The target is the bacterial protein ElaA.

Target sequence: MEWKIKKFDELSNRELYDIIQQRVDVFVVEQNCPYAEVDGKDIDAYHLFATEDGKIAAYTRILHPGVSFDEVSIGRVLVNMGYRGEGLGQELMKKTMEFVTKDLKEKSIRISAQEYLLEFYLSLGFEEASDVYLEDGIPHIDMLFTKGQ

Starting minibinder, our first template: RSSVERFLEYLSFVPPGPAGREVLRRARVVVAEYERSGEELTPLQLLGRLRRALKARGDPEVVEKFSDAMFEVVAER

Computed backbone of the complex, before any changes:
């Protein structure tokens, strides 16, 4: 399994296609949630993903401060259906948080989190940072990580 | 595939054991209430209802194991 971090302009055409296919397959088709998944934010973002056997195994999008929130934000977190249940999601998040804090040298990460994942984010050191709100009919809560000293 | 079928498929990733059995027990209650309600919910909306039902039971280990398992399956949009 190979891990990659690329800016938009560093993605090959094949990589971009495979990433978008996975995102649409999971967030729109599998989850039965029609929405504008390709939202214009991909062009000015980091794309962190794992590949195995020519397939995207896991992926996330990392947005610069000021794009969605004042802080860096992480979204589009997915694990390919064929790779689930083996801890890849936790590995993905740890690598992403490490990249943000160590390589980008940002101290804070903010996520518009689905509420049923609240306890997972607490276990990673995130804290609740908003009231619960609905997005696409799904309860959400902002979760904020701040790297301590 | 129906929302209930997808919802239950997601829950198949919760590890076996006492916490997993409690998740499935509560899930059956959520499904029964949903099917009586006439509502039309997505699988993620059903997960949200299950999380709230589990939280109301006051066993943080069960809620934590549920949330961890769901992150490995149905991660963040």
């Amino acid at each position: 399994m190979e891990w990659k971090i690329k800016k938009f302009d560093e993605l090959s055409n094949r990589e971009l296609y495979d990433i978008i296919q996975q995102r649409v397959d999971v967030f729109v088709v599998e989850q039965n949630c029609p929405y504008a998944e390709v939202d214009g934010k991909d062009i000015d973002a980091y794309h962190l993903f794992a590949t195995e056997d020519g397939k995207i195994a896991a992926y996330t999008r990392i947005l610069h401060p000021g794009v969605s929130f004042d802080e860096v934000s992480i979204g589009r977190v997915l694990v390919n259906m064929g790779y689930r249940g083996e801890g890849l999601g936790q590995e993905l998040m740890k690598k992403t948080m490490e990249f943000v804090t160590k390589d980008l040298k940002e101290k804070s990460i903010r996520i518009s989190a689905q509420e049923y994942l609240l306890e997972f984010y607490l276990s990673l050191g995130f804290e609740e940072a908003s009231d619960v709100y609905l997005e696409d009919g799904i309860p959400h809560i902002d979760m904020l990580f701040t790297k301590g000293q | 595939r129906s929302s209930v079928e997808r919802f239950l498929e997601y829950l198949s990733f919760v590890p076996p054991g006492p916490a997993g059995r409690e998740v499935l027990r509560r899930a059956r209650v959520v499904v029964a209430e949903y099917e009586r309600s006439g509502e039309e919910l997505t699988p993620l909306q059903l997960l949200g209802r299950l999380r709230r039902a589990l939280k109301a039971r006051g066993d943080p280990e069960v809620v934590e194991k549920f949330s961890d398992a769901m992150f490995e399956v149905v991660a963040e949009r």

All structures and binding outcomes here are computed predictions, not measurements.

## Trial 1

Is it favourable to give the binder methionine in place of Glu72 and leucine in place of Ala75? The predicted effect is neutral, so the template stays. Met72 gives up hydrogen bonds to the target backbone from Gly87 to Gln90, while Leu75 reaches target Val26, Leu78 and Arg84. Loss and gain may cancel.

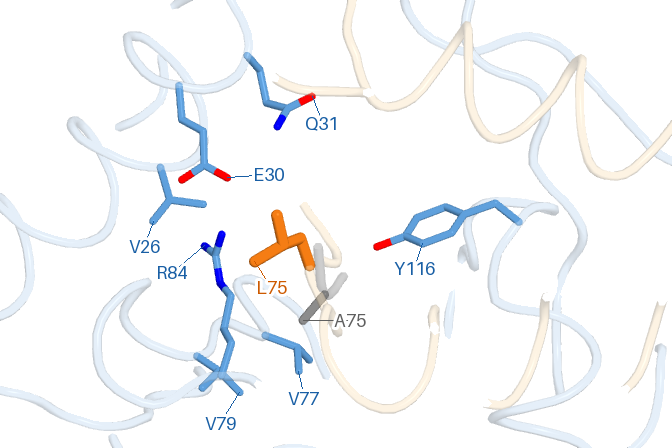
Leucine (orange) in place of Ala75 (gray), with target Val26 and Arg84 (blue). In every panel, a dashed line is a polar contact in that particular model; the text counts only contacts that most of the models share.

## Trial 2

Does arginine in place of Lys55, with methionine in place of Ser67, gain binding? No, the pair is predicted to lose binding and is dropped. Arg55 keeps the salt bridge to target Glu119, but Met67 cannot reproduce serine's hydrogen bonds to the backbone of target Tyr116, Leu117 and Phe120, which seems the likelier cost.

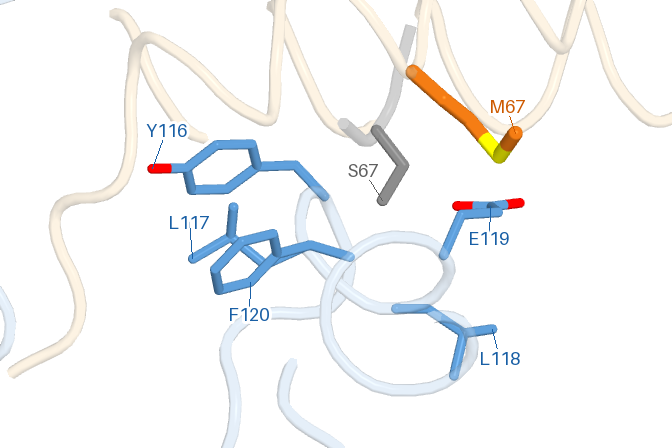
Methionine in place of Ser67, with target Tyr116 through Phe120.

## Trial 3

Imagine the template with only glycine in place of Ala75: how would affinity compare? It is predicted to be higher, and this becomes the template. Gly75 loses contact with target Val77 but keeps its backbone hydrogen bond to target Gln114. The contacts offer no clear explanation; perhaps glycine's flexibility helps the binder's tail settle.

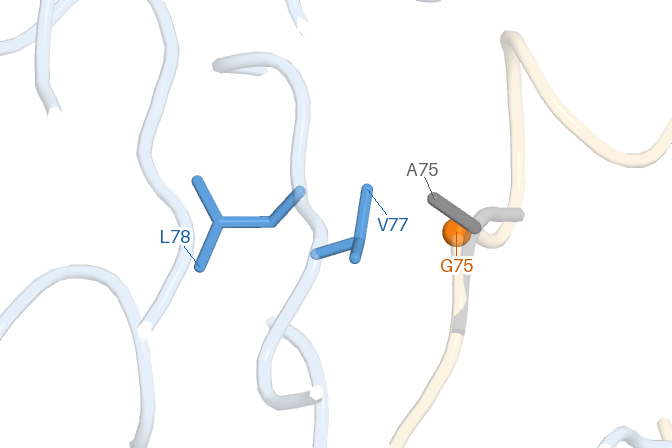
Glycine in place of Ala75, with target Val77 and Leu78.

## Trial 4

Is histidine in place of Arg51, with aspartate in place of Glu72, favourable or unfavourable? Favourable, by prediction, and both carry forward. His51 trades salt bridges with target Glu115 and Glu119 for a hydrogen bond to Glu119. The shorter Asp72 adds backbone hydrogen bonds with target Glu86 and Leu88 to those with Gly85 and Gly89. Either substitution could be responsible.

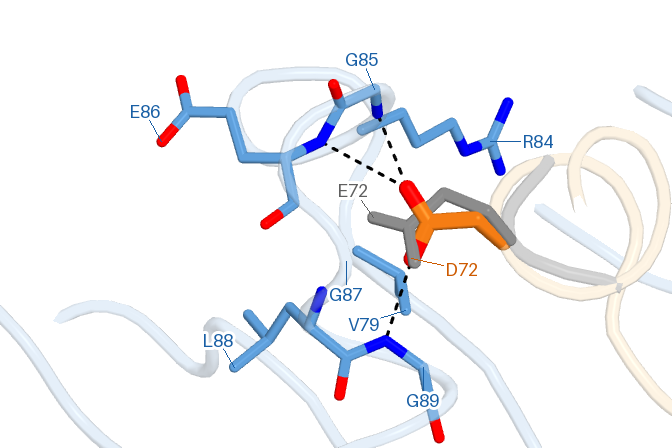
Aspartate in place of Glu72, with target Arg84 through Gly89.

## Trial 5

Should tyrosine in place of Phe13, with alanine in place of Val73, count as a gain? No, modelled binding is neutral, and neither is kept. Either ring rests against target Arg84 and Gly85. Ala73 loses packing against that arginine but retains the backbone hydrogen bond, which needs no side chain.

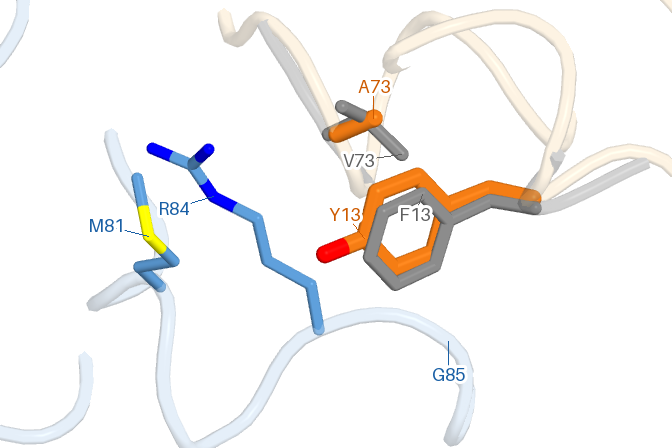
Tyrosine in place of Phe13 and alanine in place of Val73, with target Arg84 and Gly85.

## Trial 6

Suppose we put lysine in place of Ala53 and glutamate in place of Asp72: what happens to affinity? It is expected to be comparable, so the template stands. Position 53 makes no lasting target contact either way, and Glu72, like aspartate, hydrogen-bonds to the backbone of the target's glycine-rich loop.

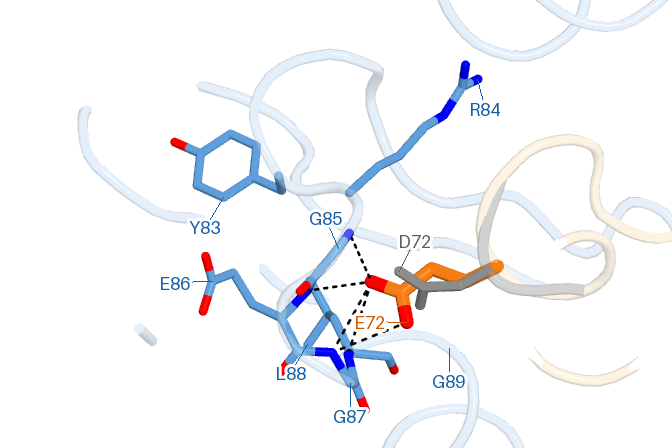
Glutamate in place of Asp72, with target Tyr83 through Gly89.

## Trial 7

Does leucine in place of Glu64 help or hurt binding? Neither, according to the prediction, and Glu64 stays. Leucine leans on target Glu119, which glutamate only grazes, but this extra contact apparently adds little.

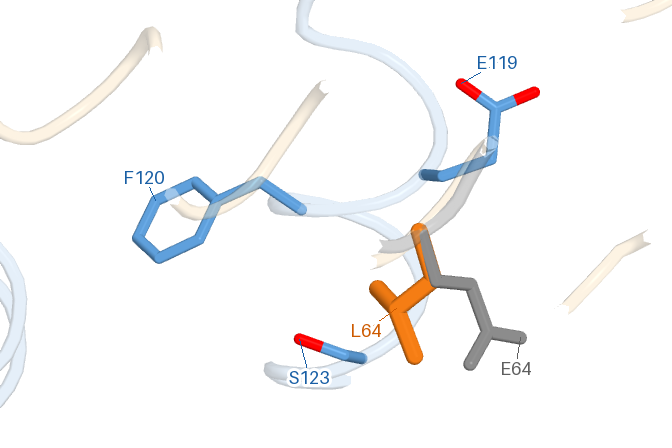
Leucine in place of Glu64, with target Glu119, Phe120 and Ser123.

## Trial 8

Does tyrosine in place of Phe13, with glutamate in place of Asp72, gain binding? No, computed binding is about level, and the template holds. Tyr13 still lies against target Arg84 and Gly85, and Glu72 bonds to the target backbone from Gly85 to Gly89. Both preserve the existing chemistry.

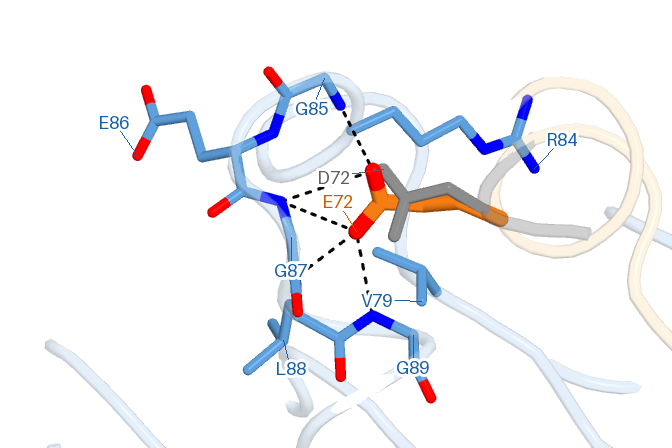
Glutamate in place of Asp72, with target Val79 and Arg84 through Gly89.

## Trial 9

Picture alanine in place of Val73 and threonine in place of Val74: how would affinity compare? Predicted affinity rises, and both enter the template. Threonine is about valine's size, but its hydroxyl turns a packing contact with target Tyr116 into a hydrogen bond. Ala73 keeps its backbone bond to target Arg84. Since that alanine also appears in neutral trial 5, Thr74 is the likelier contributor, though it is not tested alone.

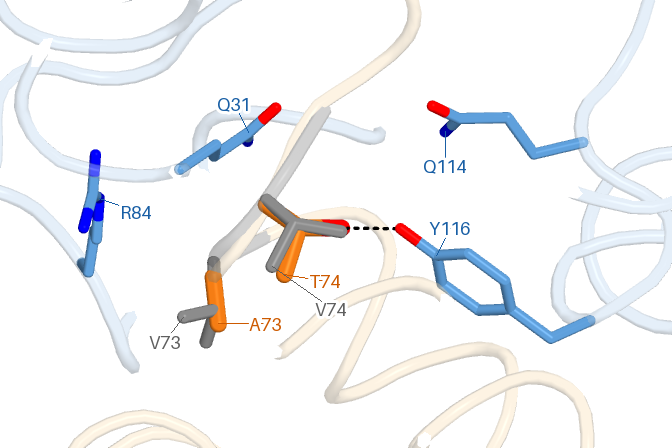
Alanine in place of Val73 and threonine in place of Val74, with target Gln31, Arg84 and Tyr116.

## Trial 10

Is isoleucine in place of His51, with threonine in place of Phe71, favourable or unfavourable? Strongly unfavourable in the prediction, so both are discarded. Phe71 fills a largely hydrophobic pocket of target Val77, Gly89, Met93, Leu117, Phe120 and Tyr121; small, polar threonine reaches only Gly89 and Phe120. The emptied pocket probably dominates, although Ile51 also loses the hydrogen bond to target Glu119.

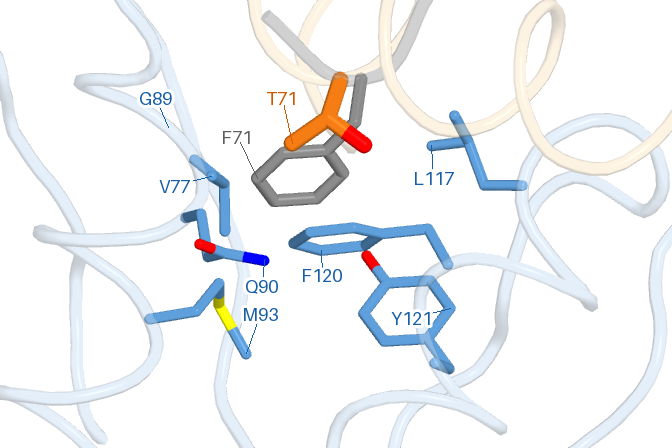
Threonine in place of Phe71, with target Val77, Met93, Leu117, Phe120 and Tyr121.

## Trial 11

Should methionine in place of Leu47, with lysine in place of Glu76, count as a gain? No, modelled binding falls, and neither is kept. Met47 still touches target Tyr116. Lys76 keeps its backbone pairing with target Arg76 and Val77 but loses hydrogen bonds to target Gln114 and Tyr121, suggesting that this site prefers an acceptor to a positive charge.

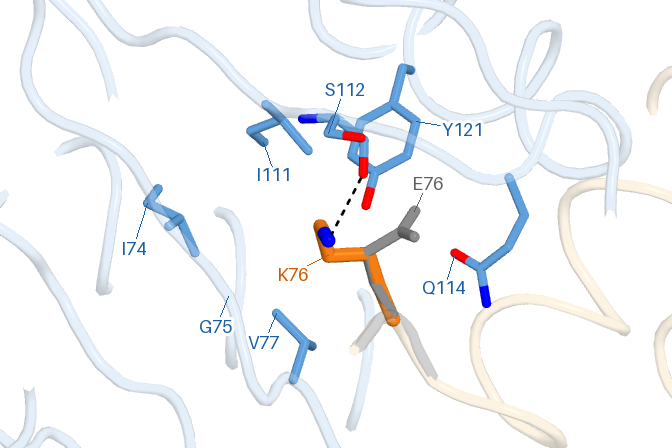
Lysine in place of Glu76, with target Ser112, Gln114 and Tyr121.

## Trial 12

With only asparagine in place of Arg52, how would affinity compare? It is predicted to be roughly unchanged, and Arg52 stays. Asparagine loses the salt bridge to target Glu115 and contact with target Pro139. Binder Lys55 switches from target Glu119 to Glu115, which may compensate.

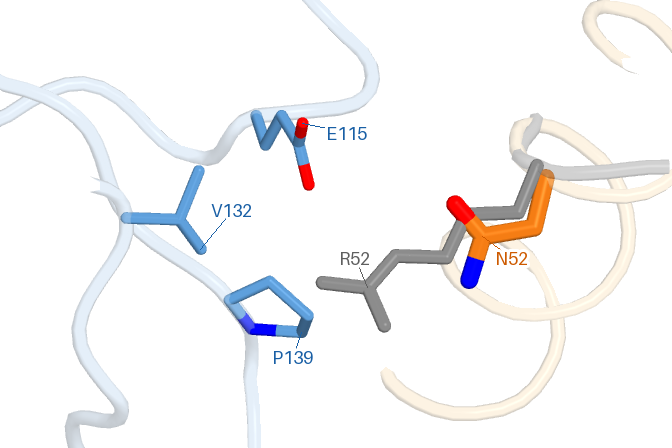
Asparagine in place of Arg52, with target Glu115 and Pro139.

## Trial 13

Is tyrosine in place of Phe13, with aspartate in place of Glu76, favourable or unfavourable? Neither; the prediction looks neutral, and the template remains. Tyr13 keeps phenylalanine's contacts. Asp76, unlike lysine, still hydrogen-bonds to target Tyr121 and the backbone of target Gln114, so the carboxylate seems to matter more than side-chain length.

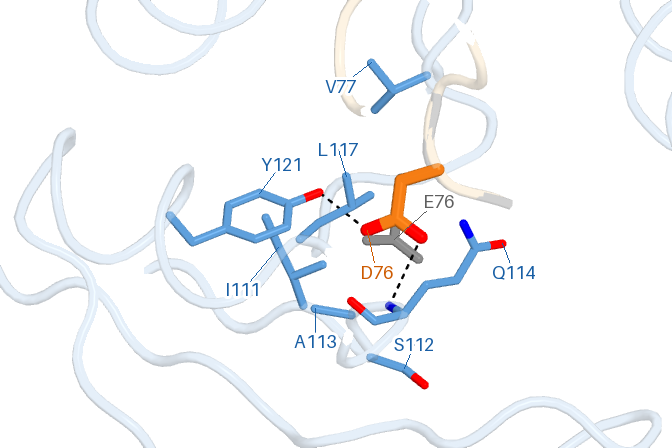
Aspartate in place of Glu76, with target Gln114, Leu117 and Tyr121.

## Trial 14

Does isoleucine in place of Thr42 gain binding? No, it brings a large predicted loss, and Thr42 stays. Threonine only brushes target Gln31 and Asn32, and the variant cannot be placed reliably on the target, so contacts do not explain this. Possibly the hydroxyl caps the binder's third helix, as isoleucine cannot.

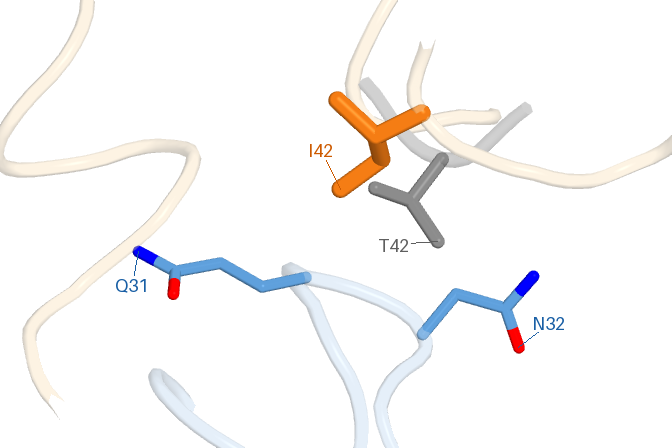
Isoleucine in place of Thr42, overlaid on the template's pose, with target Gln31 and Asn32.

## Trial 15

Imagine glutamate in place of Asp72 on its own: where would affinity stand? Computed affinity is comparable, so aspartate remains. Glutamate still bonds to the backbone of target Gly85, Leu88 and Gly89. Either acid seems to serve, hinting that His51 contributes to the result of trial 4.

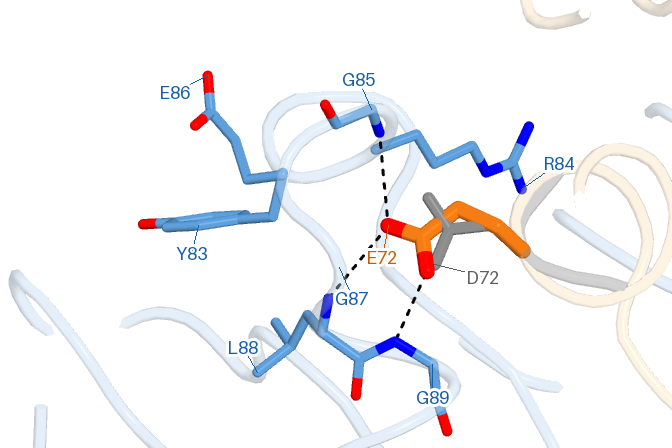
Glutamate in place of Asp72, with target Gly85, Leu88 and Gly89.

## Trial 16

Does phenylalanine in place of His51, with lysine in place of Arg77, help or hurt? Neither; predicted binding is similar, and the template is unchanged. Phe51 exchanges the hydrogen bond to target Glu119 for contact with target Leu118. Lys77 loses the salt bridge to target Asp136 and the hydrogen bond to target Gln31. It still lies against target Phe27 and Cys33 and pairs with the backbone of target Arg76, which may suffice.

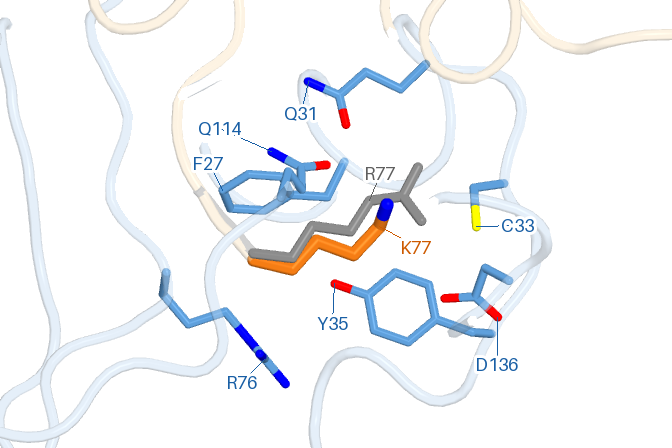
Lysine in place of Arg77, with target Phe27, Cys33, Arg76 and Asp136.

## What does ElaA want from a binder?

The best design is the template from trial 9, carrying His51, Asp72, Ala73, Thr74 and Gly75. It is predicted to bind far better than the start.

Final sequence: RSSVERFLEYLSFVPPGPAGREVLRRARVVVAEYERSGEELTPLQLLGRLHRALKARGDPEVVEKFSDAMFDATGER

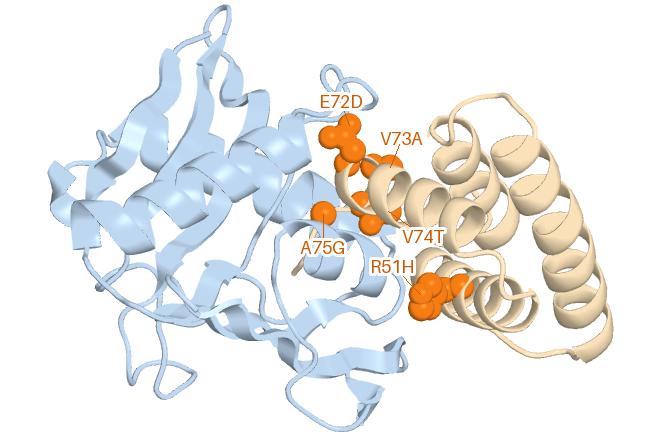
The final complex, with the target pale blue, the binder pale orange and side chains that differ from the start as orange spheres.

The predictions favour an interface built around the binder's fourth helix and tail. They point to a large hydrophobic side chain, here phenylalanine, at 71, an acid of either length at 72 for the target's glycine-rich loop, and another acid at 76 for target Gln114 and Tyr121. Glycine is preferred at 75, and small hydroxyl side chains appear to suit 67 and 74. Several of these preferences are inferred from paired substitutions.

Binder positions 13, 52, 53 and 64 tolerate the substitutions tried, without predicted benefit. The predictions argue against a small polar residue at 71, a positive charge at 76, methionine at 67 and isoleucine in place of Thr42, however little that threonine touches the target.